# Antibody Fv design against a 4-fold beta flower domain protein

The target was a 4-fold beta flower domain-containing protein from Alphaproteobacteria.

Target sequence: MDFFDKGGKATCYTPDGEHLYGWTGKPVGYFSDDRVYAFNGKLLGWFSDGWLYDRKNKPALFSSDASGGPTKPVLSVLPVKSVRSVRPIKSVRQVAHVRPVKSLSWSQYSSALYFQQ

Starting Fv, with heavy chain (HC) and light chain (LC) each numbered sequentially: VH: DVQLQESGPSLVKPSQTLSLTCSVTGDSITNKFLSWIRKFPGNRLEYMGYVWGKTSTYYNPSLKSRISITRDTSKNQYYLDLNSVTTEDTATYYCANLRKGYWGQGTLVTVSA VL: DIVLTQSPATLSVTPGNSVSLSCRASQSISDFLHWYQQKSHESPRLLIKYANTLQSGIPSRFSGSGSGTDFTLSINSVETEDFGMYFCQQSQEMPFTFGGGTKLEIK

Predicted complex (target, then binder):
Amino acid sequence: MDFFDKGGKATCYTPDGEHLYGWTGKPVGYFSDDRVYAFNGKLLGWFSDGWLYDRKNKPALFSSDASGGPTKPVLSVLPVKSVRSVRPIKSVRQVAHVRPVKSLSWSQYSSALYFQQ
Amino acid sequence: DVQLQESGPSLVKPSQTLSLTCSVTGDSITNKFLSWIRKFPGNRLEYMGYVWGKTSTYYNPSLKSRISITRDTSKNQYYLDLNSVTTEDTATYYCANLRKGYWGQGTLVTVSA
Amino acid sequence: DIVLTQSPATLSVTPGNSVSLSCRASQSISDFLHWYQQKSHESPRLLIKYANTLQSGIPSRFSGSGSGTDFTLSINSVETEDFGMYFCQQSQEMPFTFGGGTKLEIK
């Protein structure tokens, strides 16, 4: 599953439905149930209906079949995926705060900066 | 404890649609990743596809337009439909959460005239 | 599709001895290799994720190694409960694929 930013640029993907990688092959995060985490254990937000939501529950990144978010842009051409690097050890996860009210406004982290919240 | 249980007919005729249910207890399916896998006679396993949340699906190209994977959150159930079956579709069918390593017990479906 | 080739097809062992099962991929799959046990009339049981990560509740006599194309499941001091089928599975890319299996049986 490939994910795109608000400009339609391919930003990250999951090969296994569990781990997230940048197109350079850098491991950037992972899923735990419907939550998204960085490897340092920080909560990044939520995944639902093809959308990666940020910590304020604003839509940041989307898959091509995503629904229920802002209007999706035209998608850019997919680059070739680089060889994936070895994943770091997963740190203890942050206790997730209550998921905020859903927003239809694009996240300020609609880019690779999603993984640096 | 989370449990997965497949159910459906054990015998289906060629050209018909095979329809199976995966019932989940012990957790909500609302935003979960669920796969269907089948095991043929002779122990060959085939990944059929997944559903993830409401709208995200993947289907193995070998099954193309014959396969549909859906869910009903009010019943906490997943569904597999496989159209236009042949005797080559005879297998034990599993639903599984591959992230957690949970598999159902499997259900044998025989396709025979 | 990525082909996983398991060897041997059948491995006969006396309880108390150690064994190694091989899984070889048709192309590099990095560490995206998982090991399952399946006993007769049971569902698959996940043993090892990502080549070498032992799953909770799995005895420490099980271990995994390898990366790229060559992977090994090792069982130290096989117990009678370990007899059954063993499968590898890759998650490098869709569709996920499985090996043909190794049957571990009593000698």

Nothing here was measured: all structures were computed, and every effect on binding reflects how a structure prediction model rated the interface.

Round 1. LC Q92E/M94Q changed CDR-L3, where Q92 hydrogen-bonded to target R84 and M94 grazed target P15. Predicted affinity was higher, and this became the parent sequence. E92 kept the backbone hydrogen bond and formed a salt bridge with R84, a plausible source of the gain, while Q94 made no lasting contact. Elsewhere, LC S91 settled against target D16 and HC K32 left target D33.

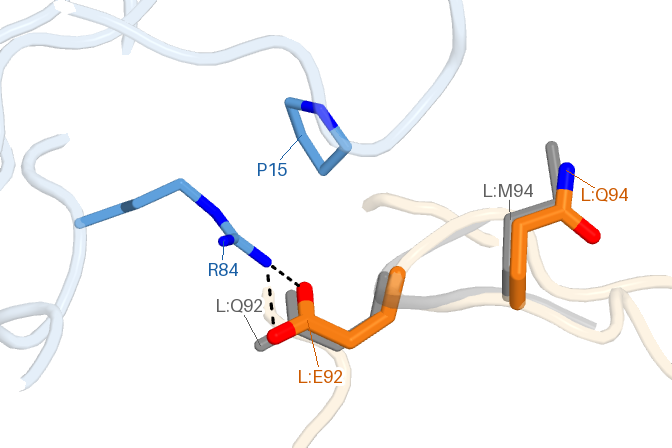
LC Q92E/M94Q near target P15 and R84, with old side chains in gray, new ones in orange and target residues in blue. In every panel, a dashed line is a polar contact in that particular model; only those that persist from model to model count as bonds in the text.

Round 2. HC Y50P was combined with LC F32V/F96Q. Y50 only brushed target M1, whereas F32 lay against target P15, D16, Y21 and R84, and F96 against D16. The predicted effect was strongly negative. The model could not place the Fv reliably. Removing both LC rings may have stripped away packing, and proline may have distorted CDR-H2.

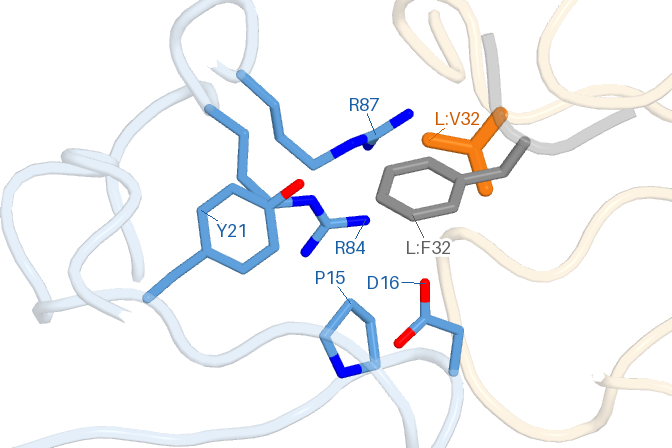
LC F32V with target P15, D16, Y21, R84 and R87.

Round 3. The swaps were HC T55K/T57K and LC S91Y. In CDR-H2, T55 hydrogen-bonded to the backbone of target D65 and T57 skimmed that residue; S91 rested on target D16. Predicted affinity was much lower. K55 bonded to target S67 instead, and K57 remained peripheral. Y91 still met D16, but LC F96 lost that contact and LC K49 lost its salt bridge to target E18, suggesting that the bulky tyrosine disturbed the LC's seating.

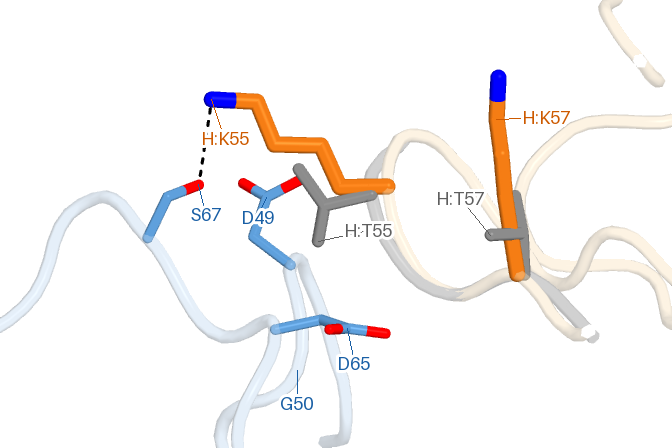
HC T55K/T57K with target D49, G50, D65 and S67.

Round 4. HC T57D and LC S91G altered the threonine at the edge of target D65 and the serine against target D16. Predicted affinity fell far below that of the parent sequence. D57 had no stable partner, G91 hardly reached target P15 and D16, and LC F96 again came off D16. Position 91 may need a side chain to support this patch, though an acid placed near D65 could also have hurt.

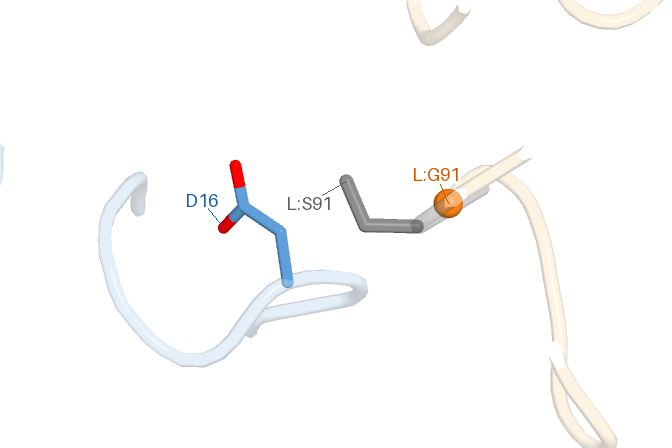
LC S91G beside target D16.

Round 5. HC Y50I/S56T replaced the tyrosine that brushed target M1 and the serine hydrogen-bonded to target D65. The predicted effect was large and negative. No dependable binding geometry emerged. Since Y50 contributed so little direct contact, it may matter for shaping the binding site, although the two swaps could not be separated.

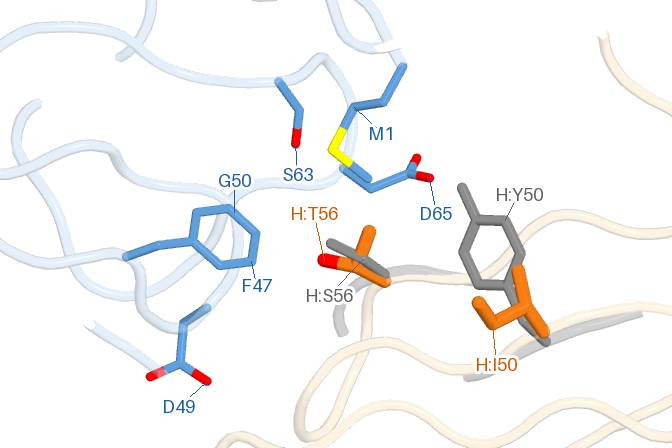
HC Y50I/S56T with target M1, F47, D49, G50, S63 and D65.

Round 6. HC W52F/T55D was paired with LC F32Y. W52 sat among target M1, T14, G17, F31 and F47, T55 bonded to the target D65 backbone, and F32 covered target P15, D16, Y21 and R84. Predicted affinity came out much lower. F52 kept the same neighbors, and D55 bonded to D65 through its own backbone. Y32 hydrogen-bonded to Y21 and leaned on target R87 but left P15, D16 and R84, while LC S91 also left D16. Poorer packing there, a smaller ring at HC 52 or acid repulsion at HC 55 could each have contributed.

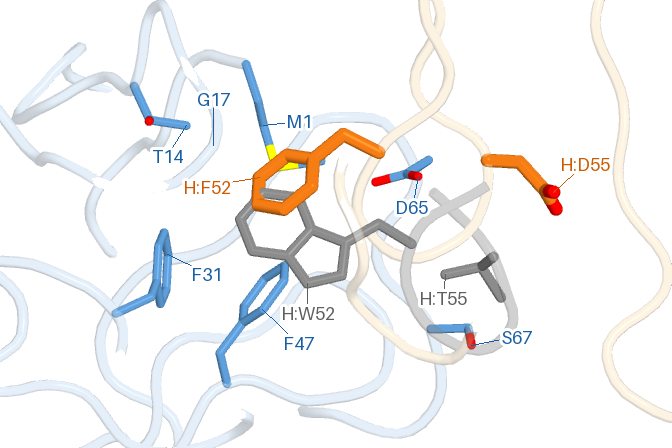
HC W52F/T55D with target M1, T14, G17, F31, F47, D65 and S67.

Round 7. HC T55L/R99L and LC Y50F all replaced hydrogen-bonding residues. T55 bound the backbone of target D65, R99 in CDR-H3 that of target G17 and D33, and Y50 in CDR-L2 bonded to target D16, E18 and H19. The predicted effect was sharply negative. The Fv had no trustworthy placement, probably because nonpolar side chains could not satisfy these polar groups.

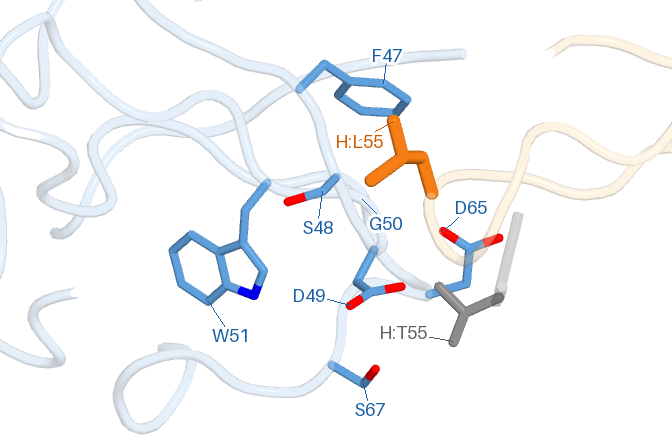
HC T55L overlaid on the parent sequence's pose, with target F47, S48, D49, G50, W51, D65 and S67.

Round 8. HC T55S and LC F32V trimmed the threonine bonded to target D65 and the ring spanning target P15, D16, Y21 and R84. Predicted affinity dropped steeply. S55 held no consistent contact, V32 merely grazed target R87, and LC Y50 lost its bond to target E18. Valine was probably too short to cover the surface under the ring.

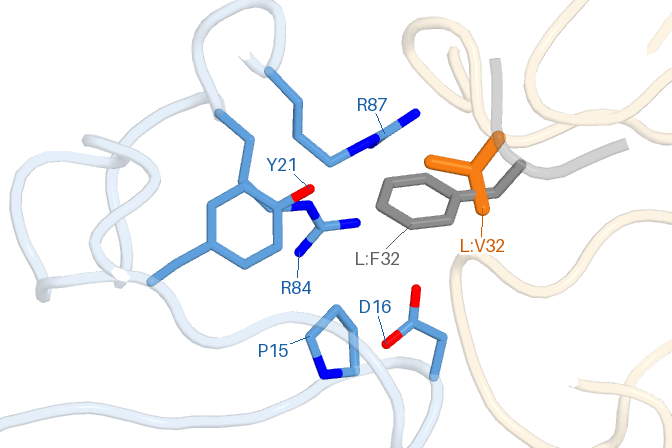
LC F32V among target P15, D16, Y21, R84 and R87.

Round 9. HC N31D/S56V was combined with LC E93S. N31 in CDR-H1 rested on target D34 and S48, S56 hydrogen-bonded to target D65, and E93 had no regular partner. Predicted affinity was higher, so all three swaps entered the parent sequence. V56 packed against target F47 and D49, HC T55 now bonded to D49, and HC K32 returned to target D33. S93 lightly touched target P15. Nonpolar packing on F47 was a plausible benefit, while D31 may simply have been tolerated beside the like-charged D34.

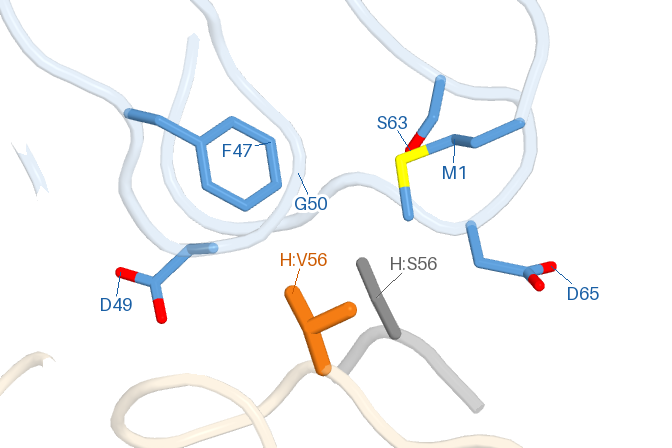
HC S56V with target M1, F47, D49, G50, S63 and D65.

Round 10. The swaps were HC D31Y/Y50E and LC F32W. D31 adjoined target D34, Y50 brushed target M1, and F32 now lay on target P15 and Y21. The predicted effect was strongly negative. Y31 stayed on D34, E50 found no partner, and W32 extended to target D16 and R84. However, the Fv shifted, and CDR-H2 gave up contacts with target G17, F47 and D49, which may have outweighed the additions.

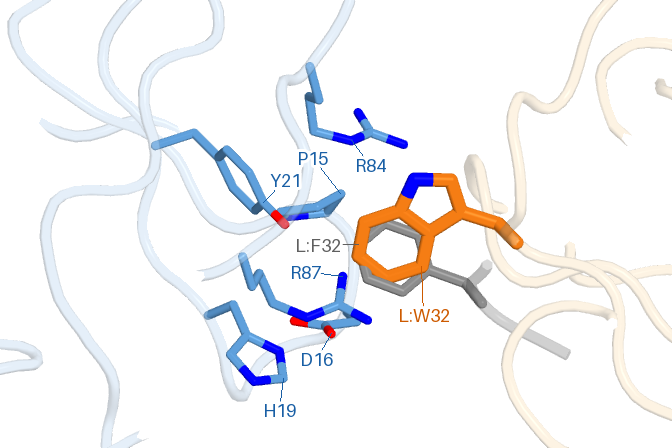
LC F32W with target P15, D16, H19, Y21, R84 and R87.

Round 11. HC D31R/W52F reversed the charge beside target D34 and shrank the ring lying on target G17, F31 and F47. Predicted affinity was lower. R31 formed a salt bridge with D34 but also approached the positive target R35. F52 kept F47 while trading G17 and F31 for target D33 and D34. Repulsion from R35 or lost aromatic packing may have offset the new bridge.

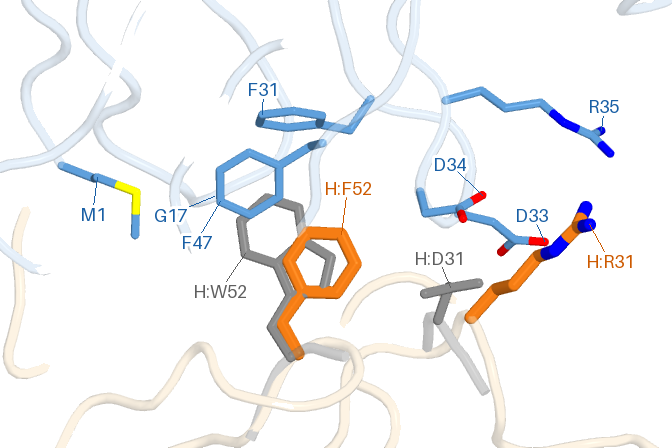
HC D31R/W52F with target M1, G17, F31, D33, D34, R35 and F47.

Round 12. HC K32Y accompanied LC Y50R/S91L. K32 was salt-bridged to target D33, Y50 bonded to target D16 and E18 and lay against target H19 and R87, and S91 rested on D16. Predicted affinity was far lower. The model settled on no reliable complex. Likely causes included removing the lysine's charge and putting an arginine near R87.

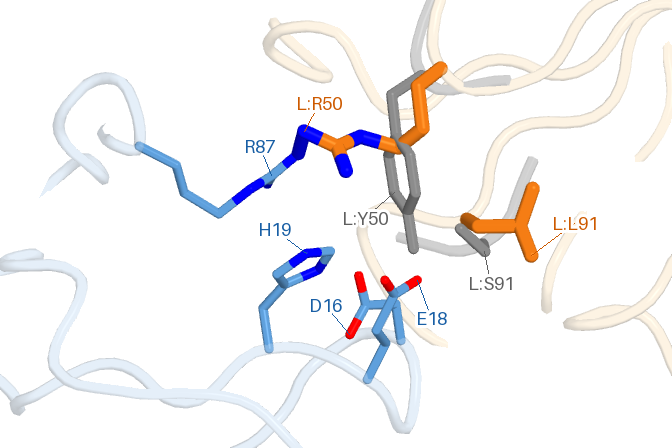
LC Y50R/S91L with target D16, E18, H19 and R87.

Round 13. HC D31K and LC D31R/Y50F changed the HC aspartate beside target D34, the LC aspartate salt-bridged to target R87, and the tyrosine bonded to target D16 and E18. The predicted effect was heavily negative. Docking was too uncertain to assign contacts. LC R31 would be expected to repel R87, and F50 lacked the hydroxyl that could bond to the acids.

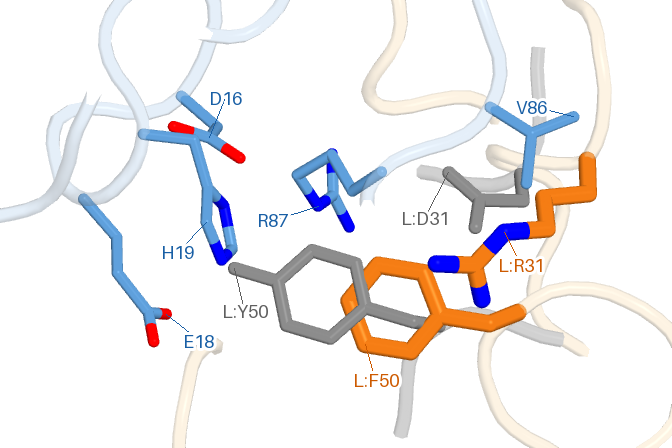
LC D31R/Y50F with target D16, E18, H19, V86 and R87.

Round 14. HC R99Q was tested with LC S30G/F96M. R99 hydrogen-bonded to the target G17 backbone, S30 skimmed target R84, and F96 lay against target D16. Predicted affinity was much lower. No credible pose resulted. Glutamine may have lacked the reach and charge for this acidic loop, and methionine may have been a poor stand-in for the flat ring.

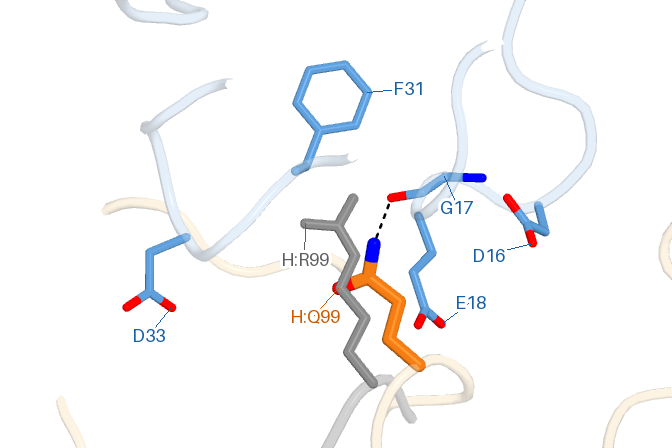
HC R99Q with target D16, G17, E18, F31 and D33.

Round 15. HC Y50W and LC K49S changed the tyrosine at the edge of target M1 and the framework lysine salt-bridged to target E18. The predicted effect was negative by a wide margin. W50 packed more fully on M1 and LC Y50 came to rest on target D16, but S49 made no lasting contact. The missing salt bridge was a likely cost, though the tryptophan may also have fitted poorly.

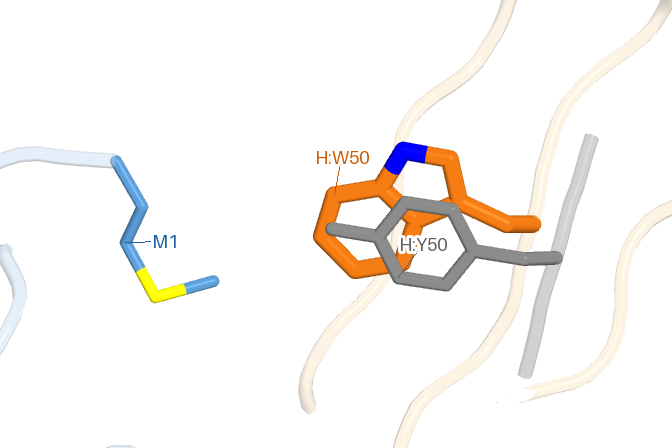
HC Y50W beside target M1.

Round 16. HC D31S was combined with LC D31T/S93Y. HC D31 sat against target D34, LC D31 paired with target R87, and S93 grazed target P15. Predicted affinity was far below the parent sequence's. S31 stayed on D34 without the charge clash, but T31 hardly reached R87, Y93 found no partner, and LC S91 left target D16. Losing the R87 salt bridge was the most evident explanation.

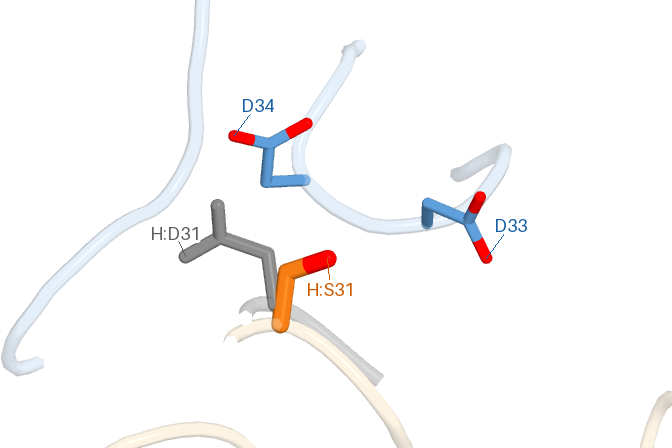
HC D31S with target D33 and D34.

Round 17. The swaps were HC F33L and LC S91V/E92N. F33 had no persistent target contact in the parent sequence, S91 rested on target D16, and E92 was salt-bridged to target R84. The predicted effect was positive, and the variant became the parent sequence. L33 grazed target G17, V91 stayed on D16, and N92 hydrogen-bonded to R84, so that salt bridge was dispensable here. Valine may have filled its space better than glycine or serine without the bulk of leucine or tyrosine, but the contacts did not clearly explain the gain.

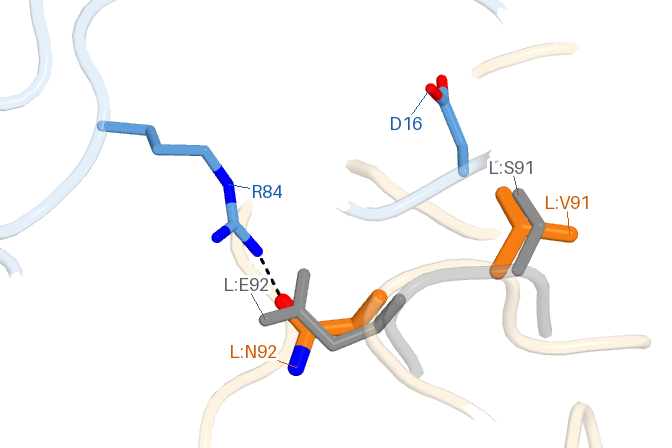
LC S91V/E92N with target D16 and R84.

Round 18. HC D31K was paired with LC F32Y/F96Y. D31 lay against the like-charged target D33 and D34, F32 covered target P15, D16, Y21 and R84, and F96 met D16. Predicted affinity was lower. K31 bridged to D34 but neared target R35. Y32 kept its packing and bonded to target Y21 and R87, and Y96 bonded to the P15 and D16 backbone. Repulsion from R35, or LC Y50 losing its bond to target E18, may have outweighed these additions.

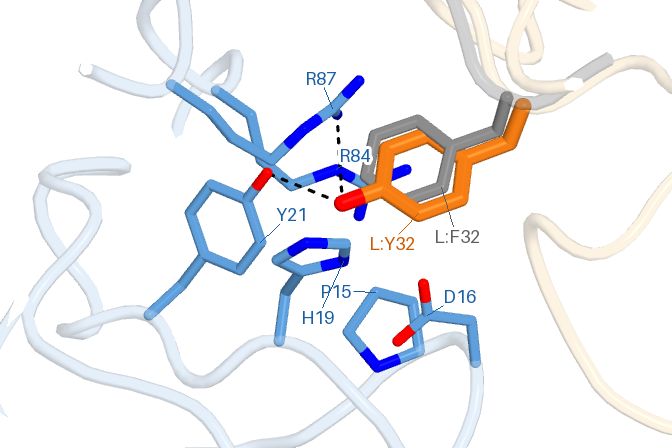
LC F32Y beside target P15, D16, H19, Y21, R84 and R87.

The best design came from round 17 and differed from the start by HC N31D/F33L/S56V and LC S91V/Q92N/E93S/M94Q. Its predicted affinity was much higher than the starting Fv's, and its interface was modelled with confidence.

Final sequence: VH: DVQLQESGPSLVKPSQTLSLTCSVTGDSITDKLLSWIRKFPGNRLEYMGYVWGKTVTYYNPSLKSRISITRDTSKNQYYLDLNSVTTEDTATYYCANLRKGYWGQGTLVTVSA VL: DIVLTQSPATLSVTPGNSVSLSCRASQSISDFLHWYQQKSHESPRLLIKYANTLQSGIPSRFSGSGSGTDFTLSINSVETEDFGMYFCQQVNSQPFTFGGGTKLEIK

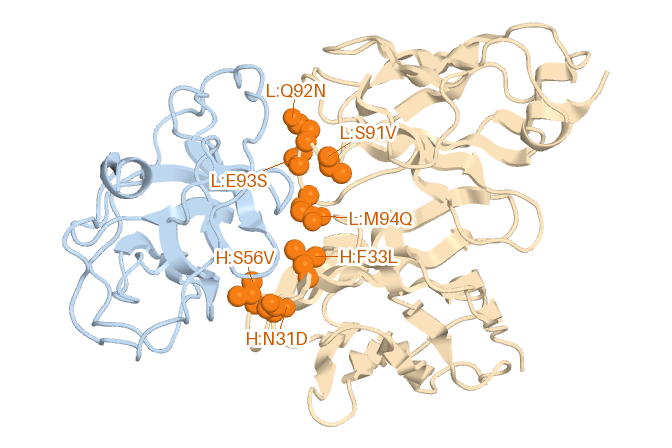
The final complex, with the target in pale blue, the Fv in pale orange and side chains that differ from the start as orange spheres.

Every round combined swaps, so the preferences of individual positions remained inferences. Around target P15 to Y21, the predictions favored phenylalanines at LC 32 and 96, a compact valine at LC 91, and polar partners for the acidic loop: LC K49 for E18, LC Y50 for D16, E18 and H19, and HC R99 for the G17 and D33 backbone. The target's arginines were matched by an acid at LC 31 for R87 and a hydrogen-bond acceptor, not necessarily charged, at LC 92 for R84. On the HC side, the predictions favored W52 on target M1, F31 and F47, nonpolar V56 on F47, T55 bonding to D49, and K32 paired with D33.

The predictions argued against removing the salt bridges to target E18 and R87, dropping the LC Y50 hydroxyl, or changing the rings at HC 52 and LC 32 and 96. Variants that replaced HC Y50 also fared badly, despite its slight target contact. A positive residue at HC 31 was never part of an improvement, possibly because target R35 lay next to the D34 it paired with.